The target is a CopC domain-containing protein, and the binder is a nanobody.

Target: MRFLQAVIFAFATSAISAISSGAWAVGFKDIVISTKEDSDAAQSSFAPDTPKIFVSAHLTKDVPSGSDVNIAWVAVDTGGAAPPNYKINSVNLHIGSLTNHVKSSMTKPNNGWPVGSYEIEFSVNGKVMETTDFTIK

Starting nanobody: QVQLVESGGGLVQAGGSLRLSCVVSGSTSRNYWMGWYRQAPGKQRELVAAIINDDSTNYVDSVKGRFTISKDNAKKTVYLQMNSLKPEDTADYFCNLARLFGPPLDVWGQGTQVTVSS

Here is the predicted structure of the unmutated complex.
Amino acid sequence: MRFLQAVIFAFATSAISAISSGAWAVGFKDIVISTKEDSDAAQSSFAPDTPKIFVSAHLTKDVPSGSDVNIAWVAVDTGGAAPPNYKINSVNLHIGSLTNHVKSSMTKPNNGWPVGSYEIEFSVNGKVMETTDFTIK
Amino acid sequence: QVQLVESGGGLVQAGGSLRLSCVVSGSTSRNYWMGWYRQAPGKQRELVAAIINDDSTNYVDSVKGRFTISKDNAKKTVYLQMNSLKPEDTADYFCNLARLFGPPLDVWGQGTQVTVSS
Repeated sequence: MRFLQAVIFAFATSAISAISSGAWAVGFKDIVISTKEDSDAAQSSFAPDTPKIFVSAHLTKDVPSGSDVNIAWVAVDTGGAAPPNYKINSVNLHIGSLTNHVKSSMTKPNNGWPVGSYEIEFSVNGKVMETTDFTIK
Repeated sequence: QVQLVESGGGLVQAGGSLRLSCVVSGSTSRNYWMGWYRQAPGKQRELVAAIINDDSTNYVDSVKGRFTISKDNAKKTVYLQMNSLKPEDTADYFCNLARLFGPPLDVWGQGTQVTVSS
């Protein structure tokens, strides 16, 4: 950490990194959450009775072949239906040389999606690189 | 079938410590939480602390820095270490194991009373 106690996220090191909030796009782009697989029509809000929610994203060059990608679904605040930041489920994907697109989906629970705020976390080799949000209302 | 048995409650002076234990018979694989809830007389049951998928913990603000939830997977036991106890912590404490996604699960223990005298 040579320079530099004054550096917030300026220069691509980790504390943690010069990587700014612009690091939010690192690894993943064109993120779409929808009610249909492979939809280009992004949504940010869904009804509690929605049968299935899909997410997809394109990989950037910062995710090389051989990486492990994790997509995690998190219930951030459901008004007490679950504890805050309840990690619902995740999927691990091993990235091949021809892979430029990743997907995940979650099926409605038996009693419907708890009303509240949710996020989807995209990780590369165990490090969260991007998140995107949706709500159930 | 999953069952939960709490222990470790009792009478303690303010400023003292207790450790609650919750022994789990049976198990689930993933995507659940275990939590400690409490209910004081005349009040609604409230979350005190939770451990989610053995990964992360959450606490109600009034106990942050005083209470610690932990799990021993070998003993199938979840603990609540309660330090710097206050009379306001007096309640019945309940262990819960729950899951909302996938096969439903919502199991409660019998409760253990904690009384903090001033």

The site combines target strand residues Ala75, Tyr86, Lys87, Ile88 and Tyr118 with two proline-rich loop segments, Ala81 to Pro84 and Pro109 to Pro114. Numbering is sequential along each chain, not by an antibody scheme. All structures and binding outcomes here are predicted, not measured. Each mutant is made from the best design so far, the parent.

## Mutant 1: Y32D/A50I/F101R

Binder Tyr32 grazes target Tyr86, Ala50 rests on target Pro83, and Phe101 lies against target Ile88, Met106, Pro109, Trp113 and Pro114. Versus the parent, this mutant is predicted to bind far worse. No reliable pose emerges. A charged arginine probably suits that hydrophobic patch poorly, though either companion mutation could contribute.

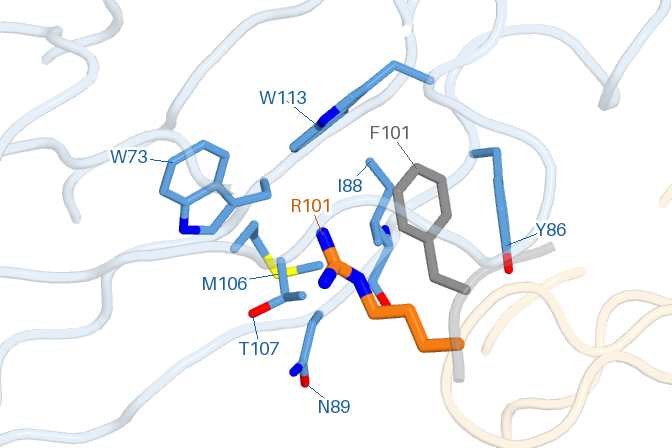
F101R overlaid on the parent's pose near target Ile88, Met106 and Trp113, with the old side chain gray, the new orange and the target blue. Dashes in these pictures mark polar contacts in a single prediction; the description keeps to bonds found in a majority of the models.

## Mutant 2: I52S

Ile52, in the binder's CDR2, leans on target Tyr86. The predicted effect of I52S on binding is a reduction. The complex becomes uncertain, suggesting that these surroundings need the contact isoleucine provides.

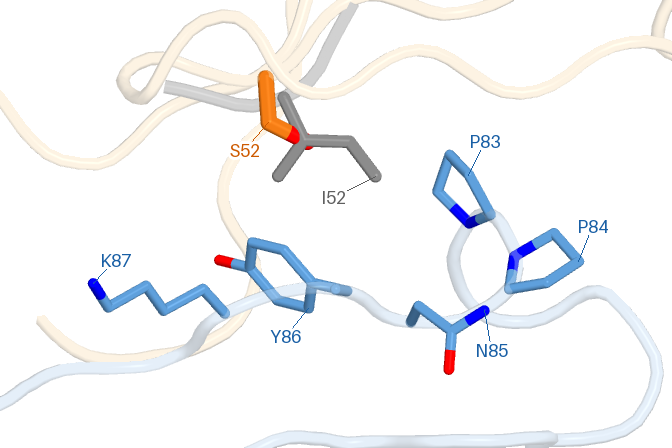
I52S overlaid on the parent's pose near target Pro83 and Tyr86.

## Mutant 3: L100V

Leu100, in the binder's CDR3, touches target Ala81. With L100V, the binder is expected to outbind the parent. Val100 meets target Pro114 instead. Binder Phe101 exchanges target Met106 and Trp113 for Ala75, the binder's Ile52 replaces its Leu47 on target Pro83, and binder Asn31 gains a hydrogen bond to target Tyr86. The shorter side chain may let CDR3 settle differently. L100V is carried forward.

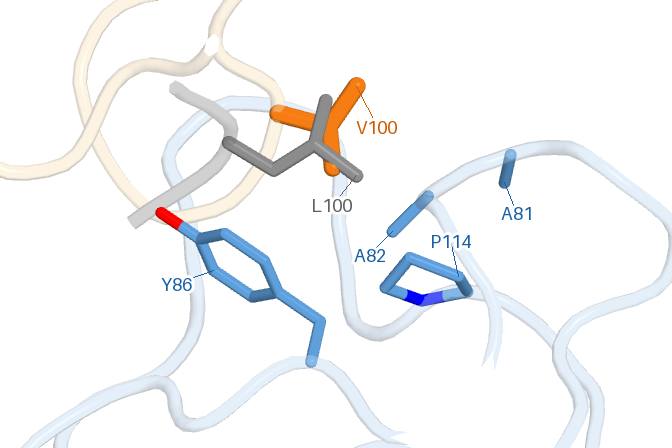
L100V with target Ala81 and Pro114.

## Mutant 4: N31D/V100F/G102P

Binder Asn31 hydrogen-bonds to target Tyr86, Val100 contacts target Pro114, and Gly102 skims target Pro109 and Asn110. Against the parent, predicted binding is far worse. The placement is unreliable, and new charge, extra bulk and a stiffer backbone are all possible causes.

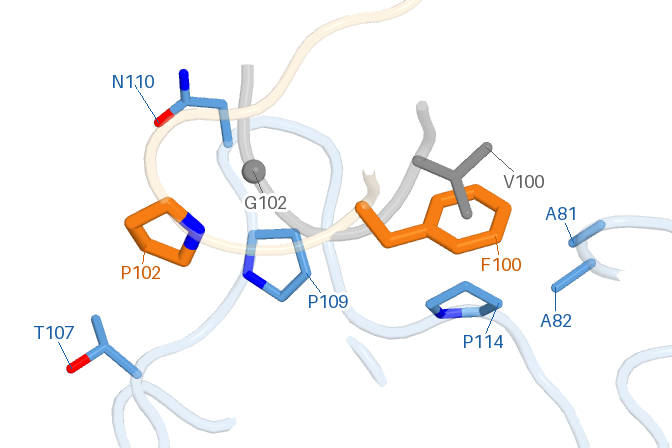
V100F and G102P near target Pro109, Asn110 and Pro114.

## Mutant 5: I52T/N53S/G102L

Binder Ile52 spans target Pro83 and Tyr86, Asn53 brushes target Tyr86 and Lys87, and Gly102 borders target Pro109 and Asn110. The computed effect is a large reduction in binding. No dependable pose forms. Leucine may crowd the CDR3 turn, but the CDR2 mutations cannot be excluded.

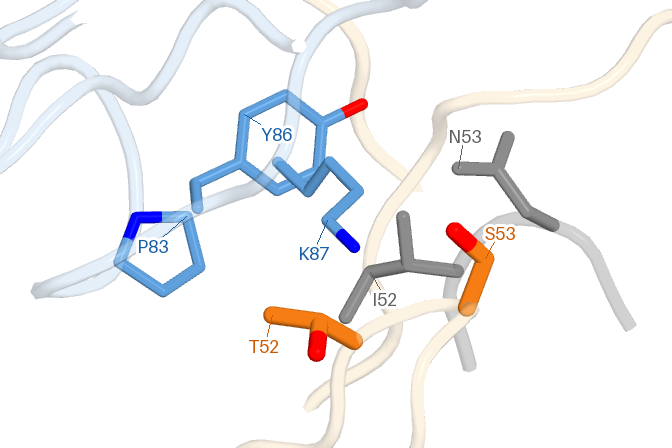
I52T and N53S near target Pro83, Tyr86 and Lys87.

## Mutant 6: W33Y/N58K

Trp33, in the binder's CDR1, covers target Ala82, Pro83 and Tyr86, while binder Asn58 just reaches target Pro84. With this pair, the binder should fall far below the parent in predicted binding. The docking is uncertain. Tyrosine may be too small to replace the indole, and lysine adds charge beside a nonpolar ring.

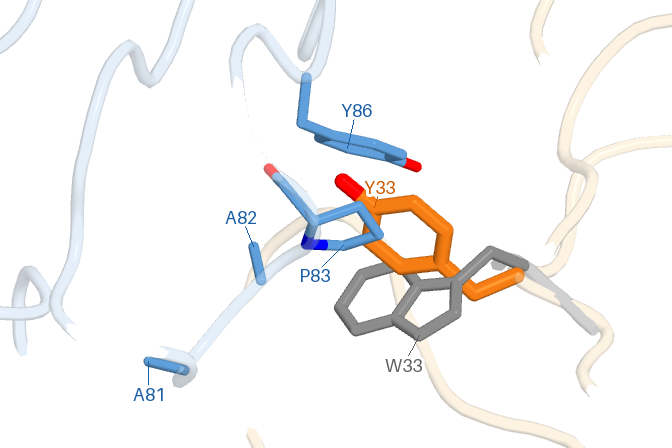
W33Y overlaid on the parent's pose near target Ala82, Pro83 and Tyr86.

## Mutant 7: N53T

Binder Asn53 sits at the edge of target Tyr86 and Lys87. Versus the parent, N53T is predicted to bind about equally well. Thr53 makes no lasting contact, while binder Trp33 picks up target Ala81. The asparagine seems dispensable, but the parent stays.

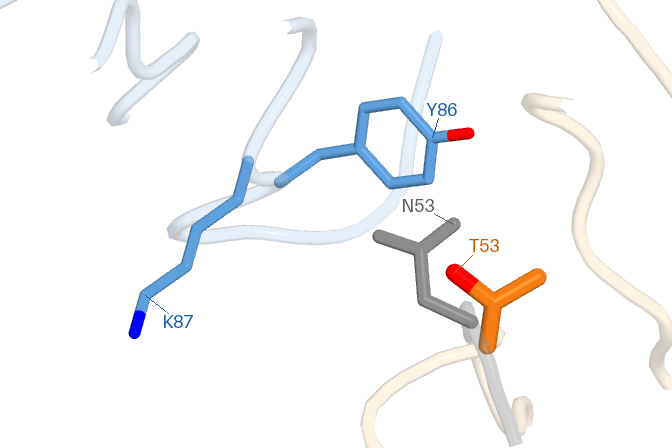
N53T beside target Tyr86 and Lys87.

## Mutant 8: V100G/G102T/P104V

In the binder's CDR3, Val100 touches target Pro114, while Gly102 and Pro104 skirt the target's Pro109 to Asn111 stretch. The modelled effect is a steep reduction in binding. No pose is trustworthy. Moving a glycine and removing a proline could reshape the loop that presents binder Phe101.

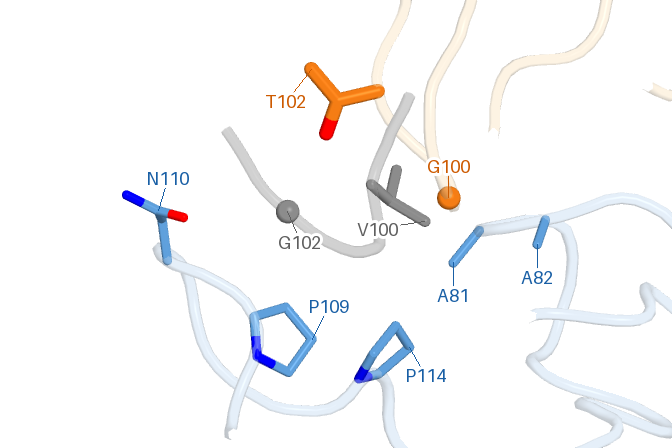
V100G and G102T overlaid on the parent's pose near target Pro109, Asn110 and Pro114.

## Mutant 9: N53E/V100L

Binder Asn53 lightly touches target Tyr86 and Lys87, and Val100 rests on target Pro114. With both mutations, the binder is expected to underperform the parent. The pose is unresolved. Restoring leucine presumably gives back the earlier gain, and the glutamate's share is unclear.

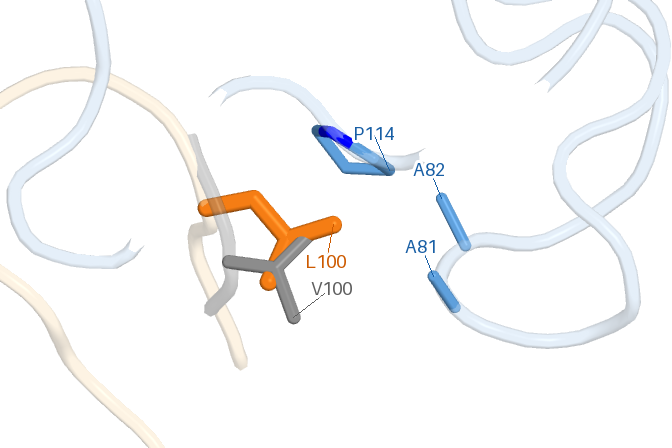
V100L near target Ala81 and Pro114.

## Mutant 10: Y32W/G102S

Binder Tyr32 has only glancing contact with target Tyr86, as does Gly102 with target Pro109 and Asn110. Compared with the parent, predicted binding is far worse. The complex is poorly defined. Such slight contacts explain little, so loop shape may be responsible.

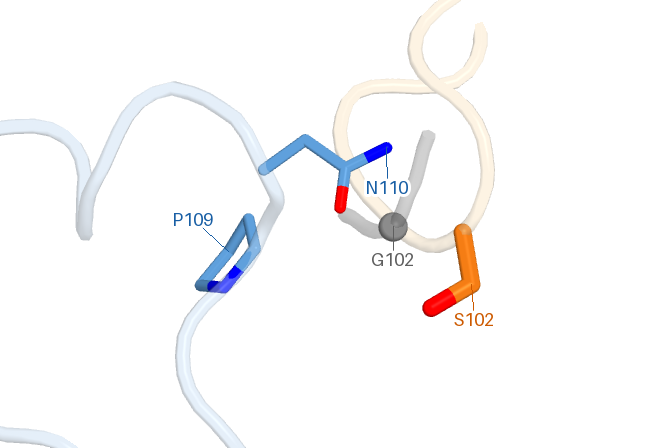
G102S beside target Pro109 and Asn110.

## Mutant 11: N31A

Binder Asn31 lies against target Tyr86 and hydrogen-bonds to it. The predicted effect of N31A is a large loss of binding. No convincing pose remains. The amide appears important in this parent, either for that contact or for shaping CDR1.

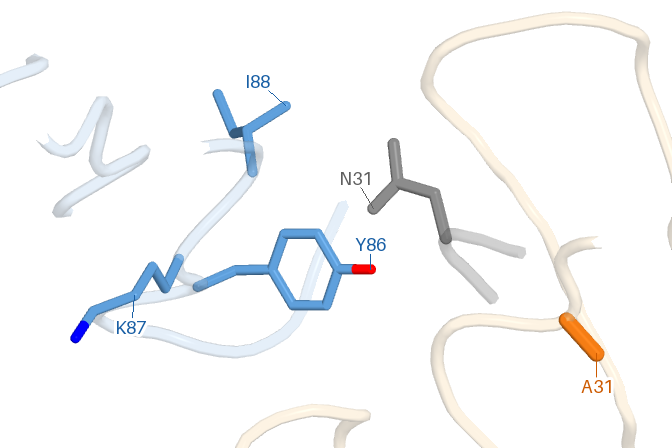
N31A overlaid on the parent's pose near target Tyr86 and Lys87.

## Mutant 12: W33I/P104I

Binder Trp33 bridges target Ala82, Pro83 and Tyr86, and Pro104 grazes target Asn110 and Asn111. With two isoleucines, the binder is predicted to trail the parent badly. Its placement is uncertain. Isoleucine lacks tryptophan's flat face, and losing proline may also loosen CDR3.

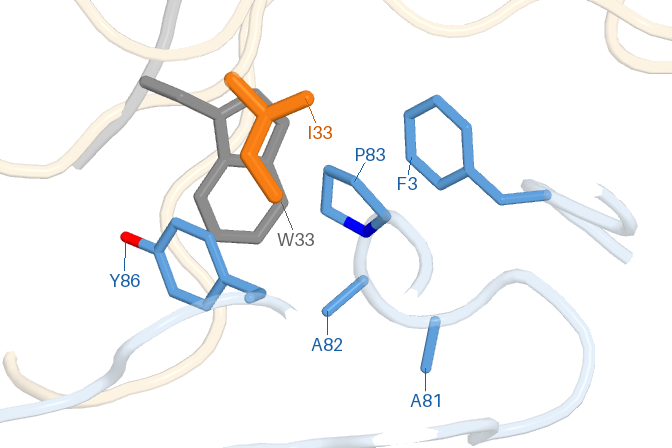
W33I near target Ala82, Pro83 and Tyr86.

## Mutant 13: R30G/I52T

Binder Arg30 has no persistent target contact, while Ile52 touches target Pro83 and Tyr86. Versus the parent, this mutant is predicted to bind far better. Gly30 makes no steady contact either, Thr52 keeps only target Tyr86, and binder Trp33 adds target Ala81. Binder Asn31 loses its hydrogen bond, so that bond is not essential, and Phe101 leaves target Pro109.

These contacts hardly explain the gain. Glycine may relax CDR1, but neither mutation is tested alone. Both are carried forward.

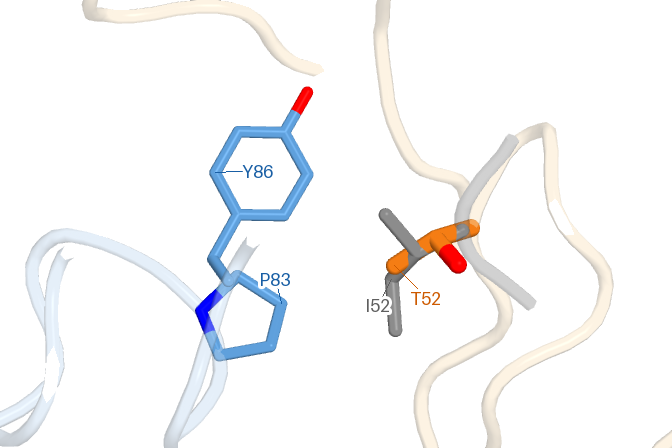
I52T with target Pro83 and Tyr86.

## Mutant 14: T52S/N58Y/D106N

Binder Thr52 contacts target Tyr86, Asn58 contacts target Pro84, and Asp106 has no steady partner. The computed effect on binding is an improvement. Ser52 and Tyr58 keep the same partners, and Asn106 stays free. Binder Leu47 returns to target Pro83, and binder Asp54 forms a salt bridge with target Lys87.

An aromatic ring against proline is a plausible gain, though the credit cannot be divided. Serine at 52, unfavorable in mutant 2, is accommodated in these altered surroundings. All three mutations are carried forward.

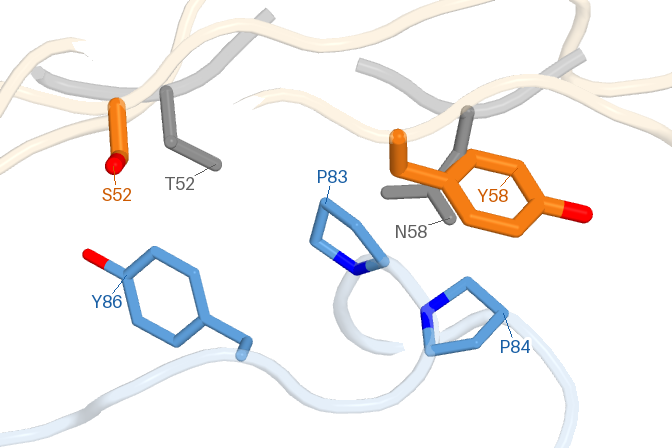
N58Y and T52S with target Pro83, Pro84 and Tyr86.

## Mutant 15: Y32F/W33L

Binder Tyr32 brushes target Tyr86, and Trp33 covers target Ala81, Ala82, Pro83 and Tyr86. With these mutations, the binder is expected to fall far short of the parent. Phe32 has no steady contact, and Leu33 misses both target alanines. Binder Ala50 loses target Pro83, while Tyr58 moves from target Pro84 to Pro83 and Tyr86 and hydrogen-bonds to the target's Lys87 backbone. That shift apparently cannot replace the indole's coverage, although Y32F may contribute.

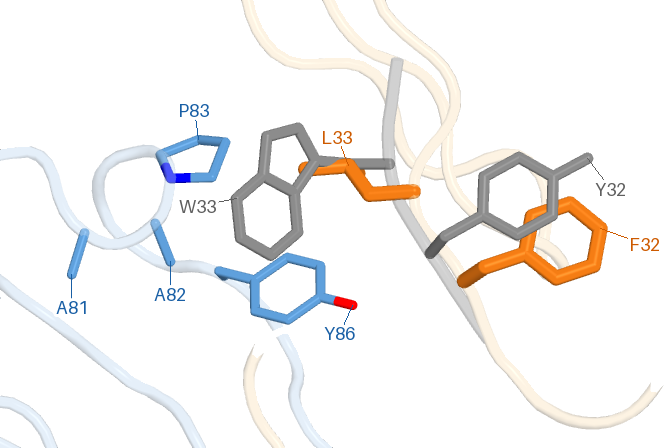
W33L and Y32F near target Ala81, Ala82, Pro83 and Tyr86.

## Mutant 16: W33V/Y58S/G102N

Binder Trp33 and Tyr58 together cover target Ala81 to Pro84, Trp33 also meets target Tyr86, and Gly102 skims target Pro109 and Asn110. Versus the parent, predicted binding is far worse. No reliable pose appears. Removing both rings probably strips much of the packing, and the glycine may matter too.

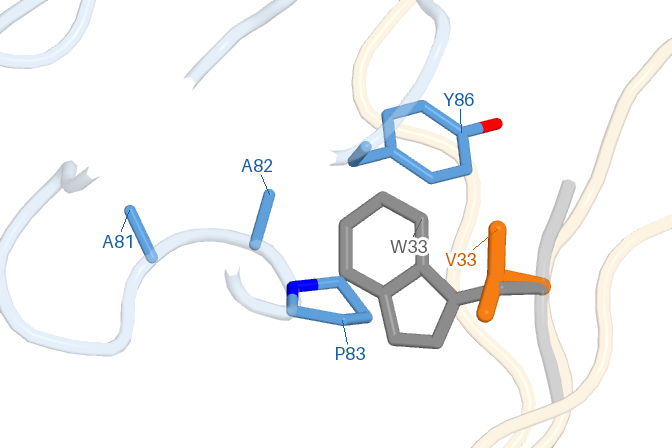
W33V overlaid on the parent's pose near target Ala81, Ala82, Pro83 and Tyr86.

## What the target wants

The best design is mutant 14, carrying R30G/I52S/N58Y/L100V/D106N relative to the start. Its interface is confidently modelled, and it is predicted to bind far better than the starting nanobody.

Final nanobody: QVQLVESGGGLVQAGGSLRLSCVVSGSTSGNYWMGWYRQAPGKQRELVAAISNDDSTYYVDSVKGRFTISKDNAKKTVYLQMNSLKPEDTADYFCNLARVFGPPLNVWGQGTQVTVSS

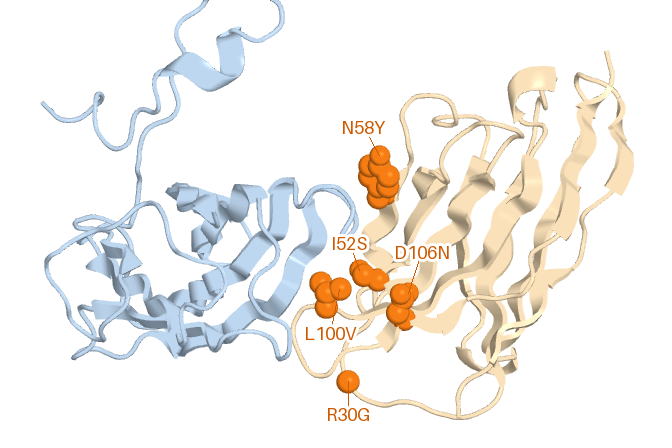
The final complex, with the target pale blue, the binder pale orange and side chains that differ from the start as orange spheres.

The predictions favor two aromatic anchors on the binder. Trp33 covers target Ala81 to Pro83 and Tyr86, and Phe101 sits among target Ala75, Tyr86, Ile88, Pro114 and Tyr118. Around them, binder Leu47 and Ala50 offer nonpolar surface to target Pro83, Tyr58 meets target Pro84, Pro104 meets target Asn110, and acidic Asp54 pairs with target Lys87. Valine is preferred over leucine at binder position 100, while a small hydroxyl side chain at 52 is favored only alongside other mutations.

The predictions argue against shrinking binder Trp33, putting charge at 101, or replacing Gly102 or Pro104, although all of these are tested only in combination. The warning against N31A rests on a single mutation, and so is firmer, at least for that parent.